The target is a bacterial DUF3997 domain-containing protein: MFINRKGLKISVLMALMLLLAGCGPSDERLVGPYLLAHIDSQKDMYLCYELPEGNCVGRIQKTVFAVGWDERYIVAKRHPDNDRKIVQYFFLEMEKDSVTGPMTEESFHQHARLLGLPAFSKTIRQLE

The starting design is a 64-residue minibinder: MKKRYILDPEDDGKLFDKYLREAVKSLEEVEKLLETLKKNAANEEEFEEMKRYLDKRAKEIEAQ

Computed backbone of the complex, before any changes:
């Protein structure tokens, strides 16, 4: 009787802990080690590189509001200094783990044609 | 649930300083982190900025 009750209580407790852990995740894996992540506020959204211990080293600084990716590249747009009127473009080559940017929309489209950069496929509307 | 830090000294400085104070408590840990960041920083300029924070943290540890 206690074994069944303890088993049920443990299962309920684990389910509750999973619900708490799942409420409001602060990151999303895009591809490989690359994450969209923030700490305190969504307005602090970074593109970053996950280390084996789980911390993340910045690649594209806040506030990233749109991204796209394929097997070779990640593309991103951000608002610098929370200024929604300014859009800076970036791309990252995953094989070299190298970031190019900030650049204007016009410069980005030139690179996109030459390199075959992926389209933007995810926009965080609250941050756009 | 493991706490995740974002290690980015140029954009916020505060988050990296907070990480160093909370999680990096010995000269051995500073040296290991320096080695890790040399391999994983976005570029040489970012690594040099991070290194300034690490050197400061090492001095704080030595003064304790």
């Amino acid at each position: 009787m206690f074994i069944n009750r303890k088993g049920l209580k443990i299962s309920v407790l684990m389910a509750l802990m999973l619900l708490l852990a799942g409420c409001g995740p602060s990151d999303e894996r895009l591809v490989g080690p690359y994450l969209l992540a923030h700490i305190d506020s969504q307005k602090d959204m970074y593109l970053c590189y996950e280390l084996p211990e789980g911390n993340c080293v910045g690649r594209i600084q806040k506030t990233v509001f749109a991204v796209g990716w394929d097997e070779r590249y990640i593309v991103a747009k951000r608002h610098p200094d929370n200024d929604r009127k300014i859009v800076q473009y970036f791309f990252l080559e995953m094989e070299k783990d190298s970031v190019t940017g900030p650049m204007t929309e016009e410069s980005f489209h030139q690179h996109a044609r030459l390199l075959g950069l992926p389209a933007f496929s995810k926009t965080i509307r609250q941050l756009e | 649930m493991k706490k995740r830090y974002i290690l980015d000294p140029e954009d916020d400085g505060k988050l990296f300083d907070k990480y160093l104070r909370e999680a990096v408590k010995s000269l051995e840990e500073v040296e290991k982190l320096l080695e890790t960041l040399k391999k994983n920083a976005a570029n040489e300029e970012e690594f040099e900025e991070m290194k300034r924070y690490l050197d400061k943290r090492a001095k704080e540890i030595e003064a304790q």

The site is built mostly from β-strands. A short binder strand, Tyr5 to Leu7, pairs backbone to backbone with target Cys56 and Gly58. Around this pairing the target offers acidic Asp27 and Glu50, a largely nonpolar patch of Ala37, His38, Ile39 and Tyr46, and Leu51, which meets the binder's second helix.

All structures, and every gain or loss in binding, come from computation and have not been checked by experiment. Each mutant is made from the running best and replaces it only if the prediction improves.

## E10R/A23Q

What happens with E10R/A23Q, in the loop after the binder's strand and in its first helix? The mutant comes out far ahead in the prediction and becomes the running best. Glu10 only grazes target Gln61, whereas Arg10 rests against it, and binder Leu15 gains contact with target Tyr46. Position 23 has no lasting contact either way. That points to Arg10, though neither change is tested alone.

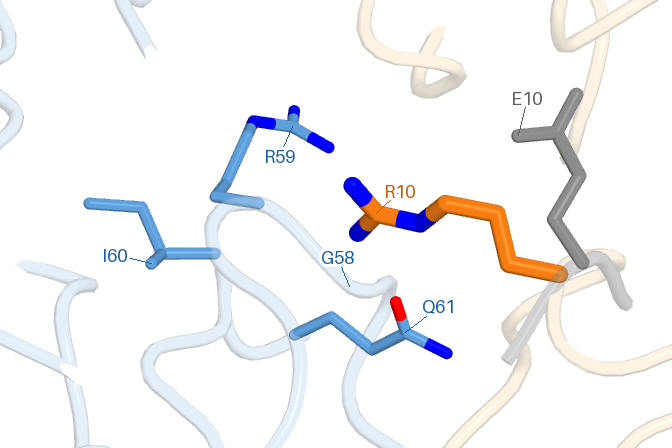
E10R beside target Gly58, Arg59, Ile60 and Gln61, with the old side chain in gray, the new one in orange and target residues in blue. Only one of the repeated predictions is pictured each time, with dashes for its possible hydrogen bonds; the discussion ignores those that don't recur across predictions.

## N40Y

How does N40Y fare in the second helix? It is predicted to bind more tightly and is carried forward. Asn40 touches target Leu51 and makes a backbone hydrogen bond to Arg59. Tyr40 keeps both and also reaches target Tyr49 and Pro52. Its broad ring probably covers this nonpolar surface better than a small polar amide can.

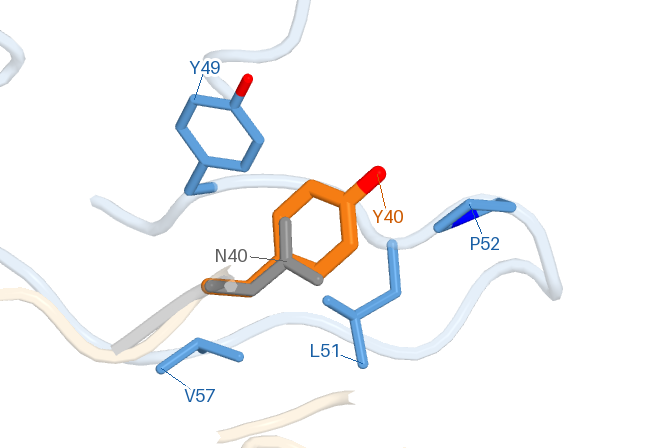
N40Y with target Tyr49, Leu51, Pro52 and Val57.

## Y5T

What does Y5T do to the binder's strand? This change is expected to reduce affinity. Like tyrosine, Thr5 lies against target Asn55 and makes backbone hydrogen bonds to Asn55 and Cys56, and binder Tyr19 even adds a bond to Asn55. The contacts don't explain the loss, although threonine may bury less surface than the ring.

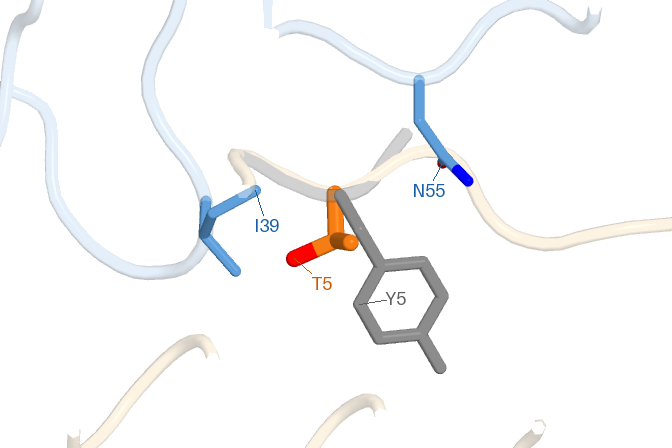
Y5T near target Ile39 and Asn55.

## D11N

Does it matter when D11N removes a charge from the loop after the strand? Yes, the mutant is predicted to bind far more weakly. Asp11 only brushes target Gln61 and Lys62. Asn11 settles against both and hydrogen-bonds to target Tyr46, but binder Asp8 loses its contact with that tyrosine. Disturbing Asp8, or giving up a negative charge near Lys62, may cost more than the new contacts return.

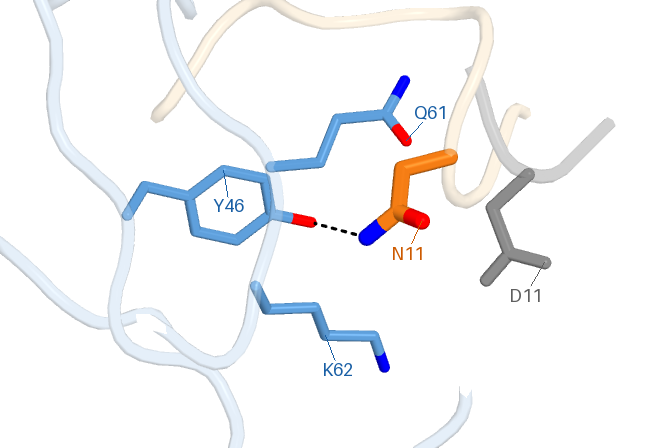
D11N among target Tyr46, Gln61 and Lys62.

## L7A/R10F

What comes of changing strand and loop together with L7A/R10F? The pair falls far behind in the prediction. Ala7 keeps the strand pairing and touches target Val57, but loses leucine's contact with Asn55. Phe10 hardly reaches target Gln61, where arginine sat, and binder Asp8 leaves target Gly58. Both changes thin the packing, so either could contribute.

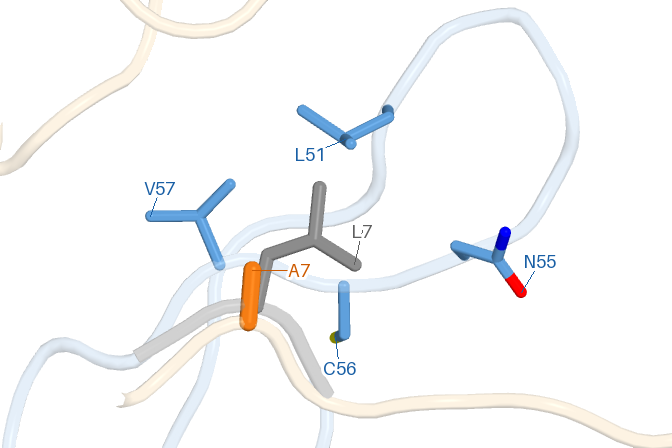
L7A with target Leu51, Asn55, Cys56 and Val57.

## L7A

And L7A by itself? It is inferior by the score, though less so than the pair. Ala7 again holds the backbone bonds while losing target Asn55, and binder Ile6 slips off target His38. Leucine's bulk seems to add something that strand pairing cannot supply. The milder drop also suggests that R10F carries a cost of its own in the double mutant.

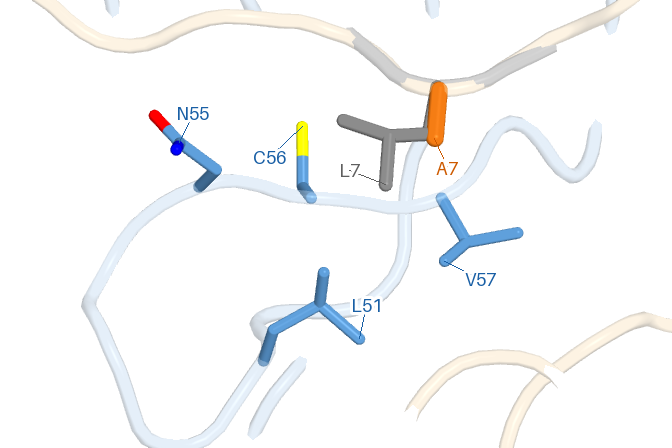
L7A beside target Leu51, Asn55, Cys56 and Val57.

## R4V/Y19S

Where does R4V/Y19S land, with smaller side chains before the strand and in the first helix? It lands far behind in the prediction. Arg4 forms salt bridges with target Asp27 and Glu50, touches Leu35 and hydrogen-bonds to the Gly54 backbone. Val4 offers only contact with Asp27 and a backbone bond to target Ser26. Position 19 trades a glancing contact with target Asn55 for one with Ile39. The lost salt bridges are conspicuous, but the two changes cannot be separated here.

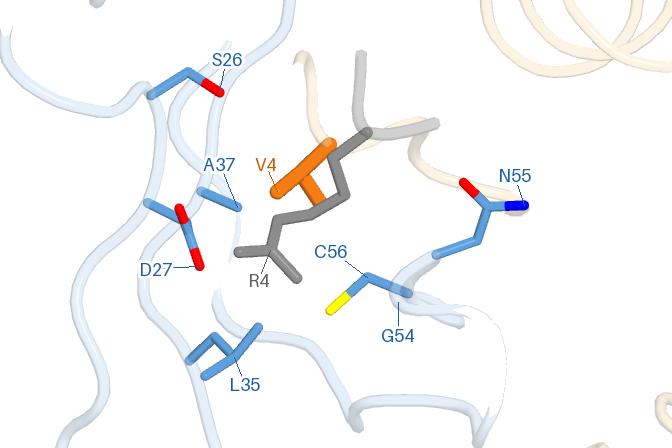
R4V with target residues including Ser26, Asp27, Leu35 and Gly54.

## E46A

What is the effect of E46A in the third helix? It is expected to reduce affinity sharply. Binder Glu46 only skims target Val57, Gly58 and Arg59, and alanine makes no stable contact. Elsewhere, binder Leu7 loses its backbone bond to Gly58, while binder Asp8 and Leu15 both leave target Tyr46. The glutamate may help seat the binder, perhaps through attraction to Arg59.

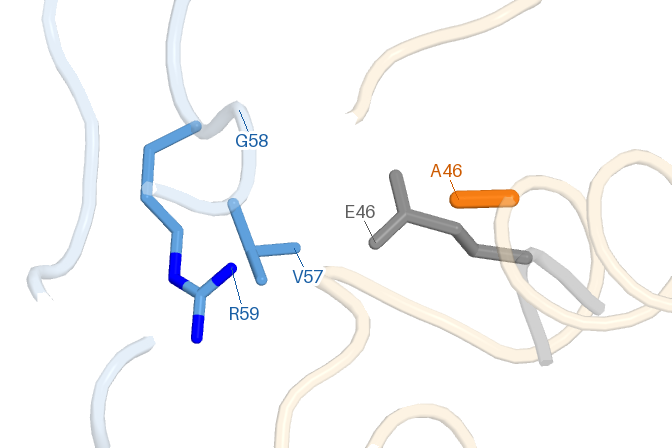
E46A near target Val57, Gly58 and Arg59.

## L37Y/Y40M

How does the second helix respond to L37Y/Y40M? The mutant is predicted to bind much more weakly. Met40 retains target Tyr49, Leu51 and the bond to Arg59, but misses Pro52. Tyr37, like the leucine it replaces, scarcely meets the target, and binder Thr36 loses Leu51. A ring at 37 apparently cannot stand in for one at 40, though either change could be responsible.

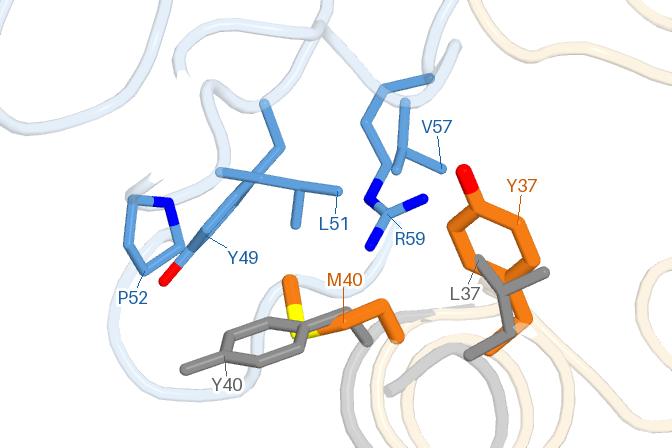
L37Y/Y40M with target Tyr49, Leu51, Pro52, Val57 and Arg59.

## A42L

What does A42L bring to the loop after the second helix? The prediction is essentially unchanged, so Ala42 stays. Leucine keeps alanine's contact with target Arg59 and extends to Val99, while binder Lys3 gains a salt bridge to target Asp40. There appears to be room for a larger side chain, but little reward for filling it.

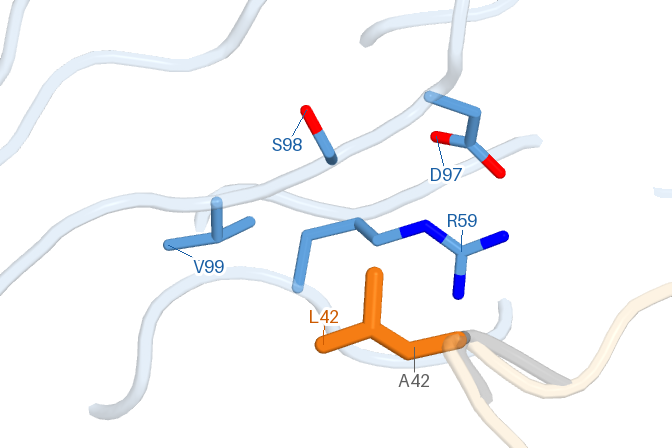
A42L beside target Arg59, Asp97, Ser98 and Val99.

## Y5R

What if Y5R puts a positive charge on the strand? The mutant comes out behind in the prediction. Arg5 preserves tyrosine's contacts with target Asn55 and Cys56, but binder Leu7 loses Asn55 and binder Asp8 loses target Gly58. Since threonine also falls short with its backbone bonds intact, the aromatic ring itself may matter here.

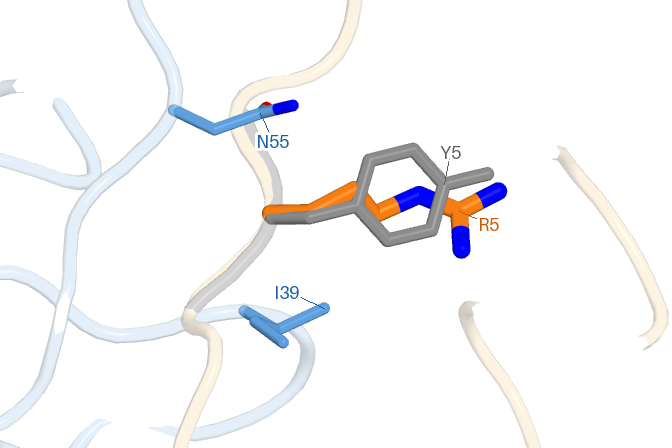
Y5R near target Ile39 and Asn55.

## I6V

Does shortening a strand side chain with I6V make a difference? Predicted binding is about the same, and the running best keeps Ile6. Valine still sits against target Ala37, Ile39 and Tyr46, exchanging His38 for Cys56. Both side chains are nonpolar and β-branched, which suits a strand and probably explains the tolerance.

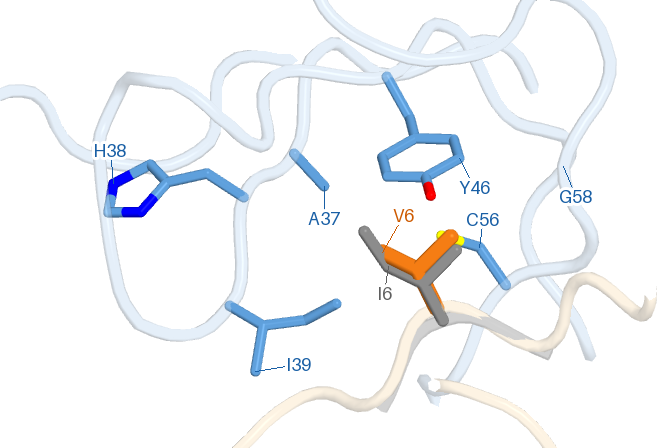
I6V among target Ala37, His38, Ile39, Tyr46, Cys56 and Gly58.

## R4I

How does R4I fare, swapping a charge for a hydrocarbon just before the strand? It is roughly level by the score and is not adopted. Arginine's salt bridges and its bond to target Gly54 disappear, and Ile4 instead nestles against target Asp27, Ala37, Asn55 and Cys56. Packing seems able to compensate for the charge, so lost salt bridges alone are unlikely to explain R4V/Y19S.

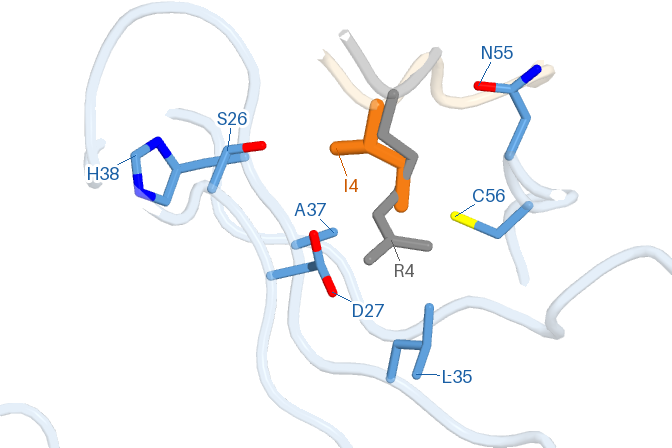
R4I with target residues including Asp27, Ala37, Asn55 and Cys56.

## R4K/L37G

What follows from R4K/L37G, before the strand and in the second helix? This mutant is predicted to bind more weakly. Lys4 keeps the salt bridges to target Asp27 and Glu50 and the bond to Gly54, losing only Leu35. Gly37 gives up a faint contact with target Val57. Glycine tends to destabilize helices, so the cost may lie in the binder's own fold.

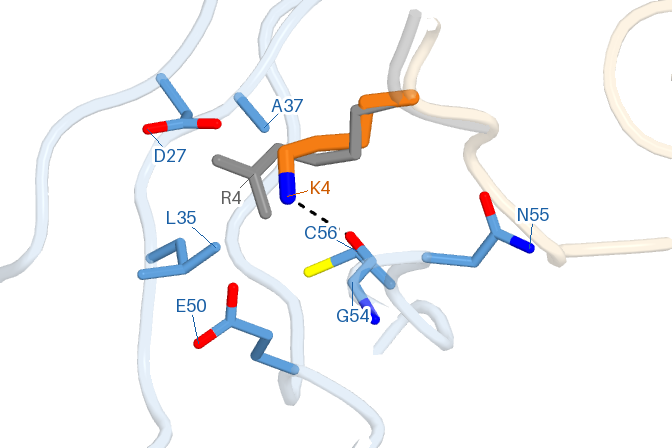
R4K with target residues including Asp27, Leu35, Glu50 and Gly54.

## L7W/D11Q

What do the larger side chains of L7W/D11Q do in the strand and the following loop? Together they are far inferior by the score. Trp7 makes the same contacts as leucine. Gln11 presses against target Tyr46, Gln61 and Lys62, while binder Asp8, Arg10 and Leu15 lose target Gly58, Gln61 and Tyr46, respectively. This echoes D11N, where closer contact also comes with a neighbor's loss, but tryptophan may share the blame.

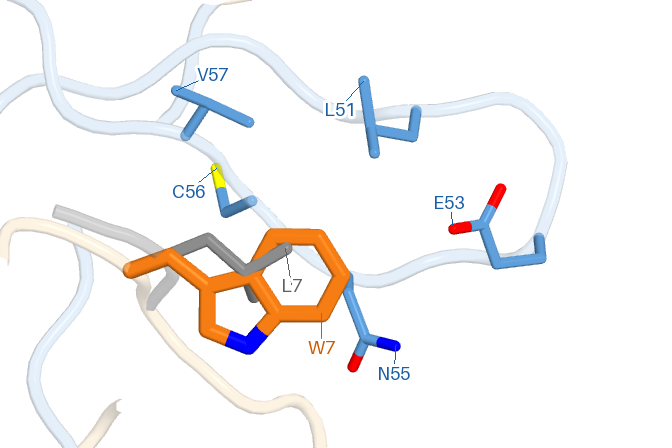
L7W beside target Leu51, Glu53, Asn55, Cys56 and Val57.

## R4K/A42K

How do two loop lysines, R4K/A42K, compare with the running best? They are expected to leave affinity about where it is, and neither is kept. Lys4 again reproduces arginine's polar contacts, and Lys42 lies against target Arg59 as alanine does. Unless the effects cancel, both are tolerated, which makes glycine the likelier cause of the drop in R4K/L37G.

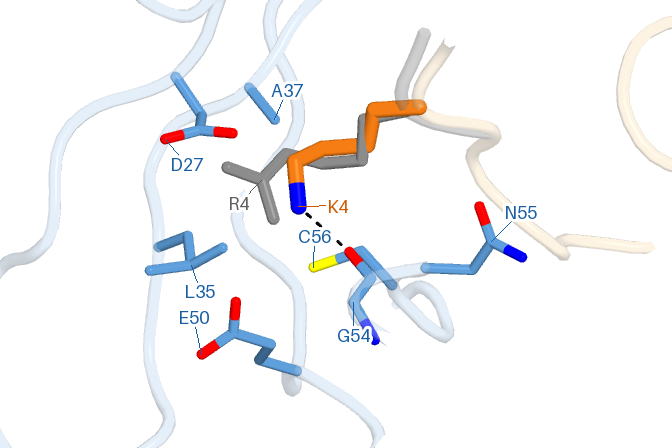
R4K near target Asp27, Leu35, Glu50 and Gly54.

## I6F/Y19H

What happens with I6F/Y19H, in the strand and first helix? The mutant comes out behind in the prediction, and the binder shifts on the target. Phe6 leaves isoleucine's nonpolar patch and pairs with target Cys56 and Gly58, while His19 meets target Ile39. Binder Lys3 takes over the salt bridges from Arg4. The strand seems to slip in register, perhaps because phenylalanine fits the patch poorly, though His19 may contribute.

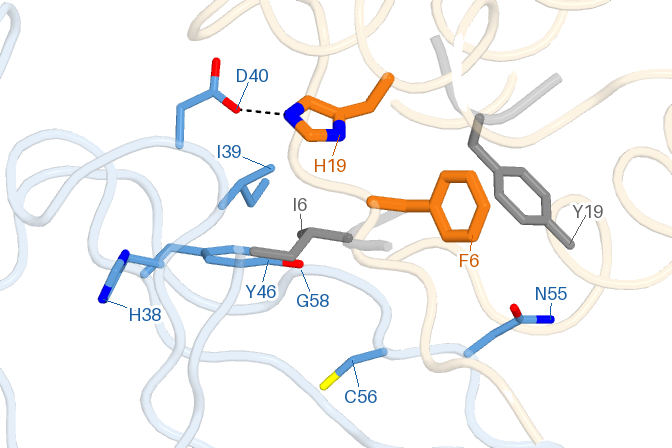
I6F/Y19H with target residues including Ile39, Tyr46, Asn55, Cys56 and Gly58.

## D8E/Y19A

Where does D8E/Y19A stand, with changes just after the strand and in the first helix? It is expected to reduce affinity greatly. The longer Glu8 keeps target Tyr46 and hydrogen-bonds to Gln61, but loses aspartate's contact with Gly58. Ala19 gives up tyrosine's light touch on target Asn55. Every mutant that replaces Tyr19 falls behind, hinting at a supporting role, yet each also carries another change.

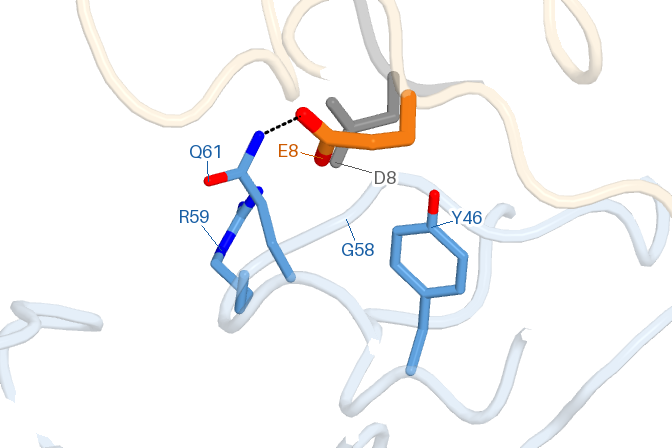
D8E beside target Tyr46, Gly58, Arg59 and Gln61.

## Y5S/Y40K

What does Y5S/Y40K do, replacing tyrosines in the strand and second helix? It is far inferior by the score. In the running best, Tyr5 lies on target Asn55 and Tyr40 covers target Tyr49, Leu51 and Pro52. The mutant cannot be placed reliably on the target, so its contacts are unknown. Losing both rings plausibly weakens two parts of the interface at once.

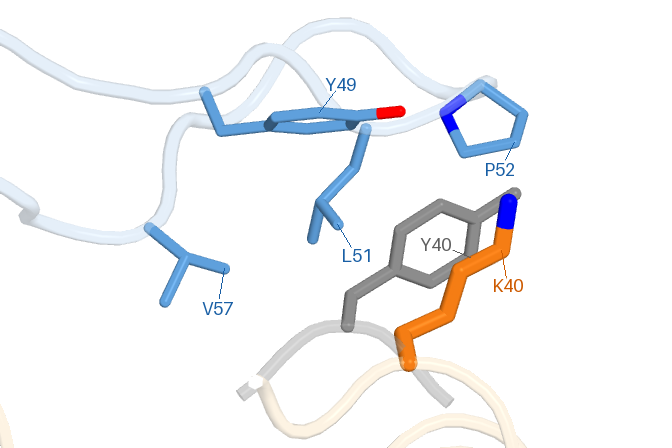
Y40K laid onto the earlier design's pose, with target Tyr49, Leu51, Pro52 and Val57.

## What the predictions favor

The best design overall is E10R/A23Q/N40Y, far ahead of the start in the prediction and with a confidently modelled interface: MKKRYILDPRDDGKLFDKYLREQVKSLEEVEKLLETLKKYAANEEEFEEMKRYLDKRAKEIEAQ

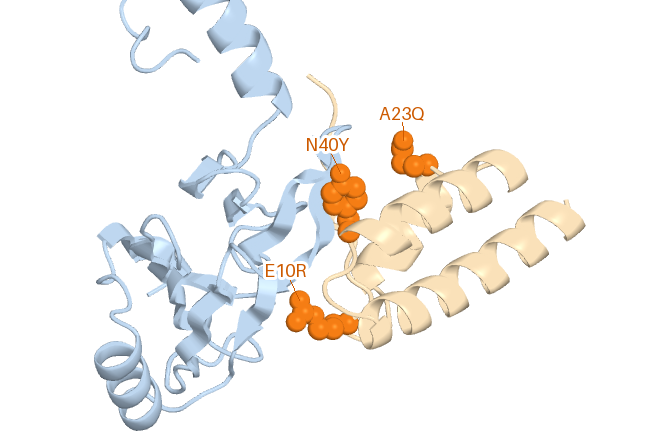
The whole final complex, with the target in pale blue, the binder in pale orange and the side chains that differ from the start as orange spheres.

The predictions favor a binder strand paired with target Cys56 and Gly58, carrying tyrosine at 5, a β-branched nonpolar residue at 6 and leucine at 7. Binder position 4 can either offer a positive charge to target Asp27 and Glu50 or pack nearby as isoleucine. A second anchor comes from binder Tyr40, spread over target Tyr49, Leu51 and Pro52.

In the binder's loop, the favored combination is Asp8, Arg10 and Asp11, although the gain with Arg10 is never separated from Gln23. Binder Glu46 is worth keeping despite its slight contact, as Tyr19 and Leu37 may be, while position 42 is permissive.

The predictions argue against shrinking binder side chains 5 and 7, giving up the ring at 40, or neutralizing the acids at 11 and 46. They also caution against chasing extra contacts at position 11, which come with lost contacts around target Tyr46.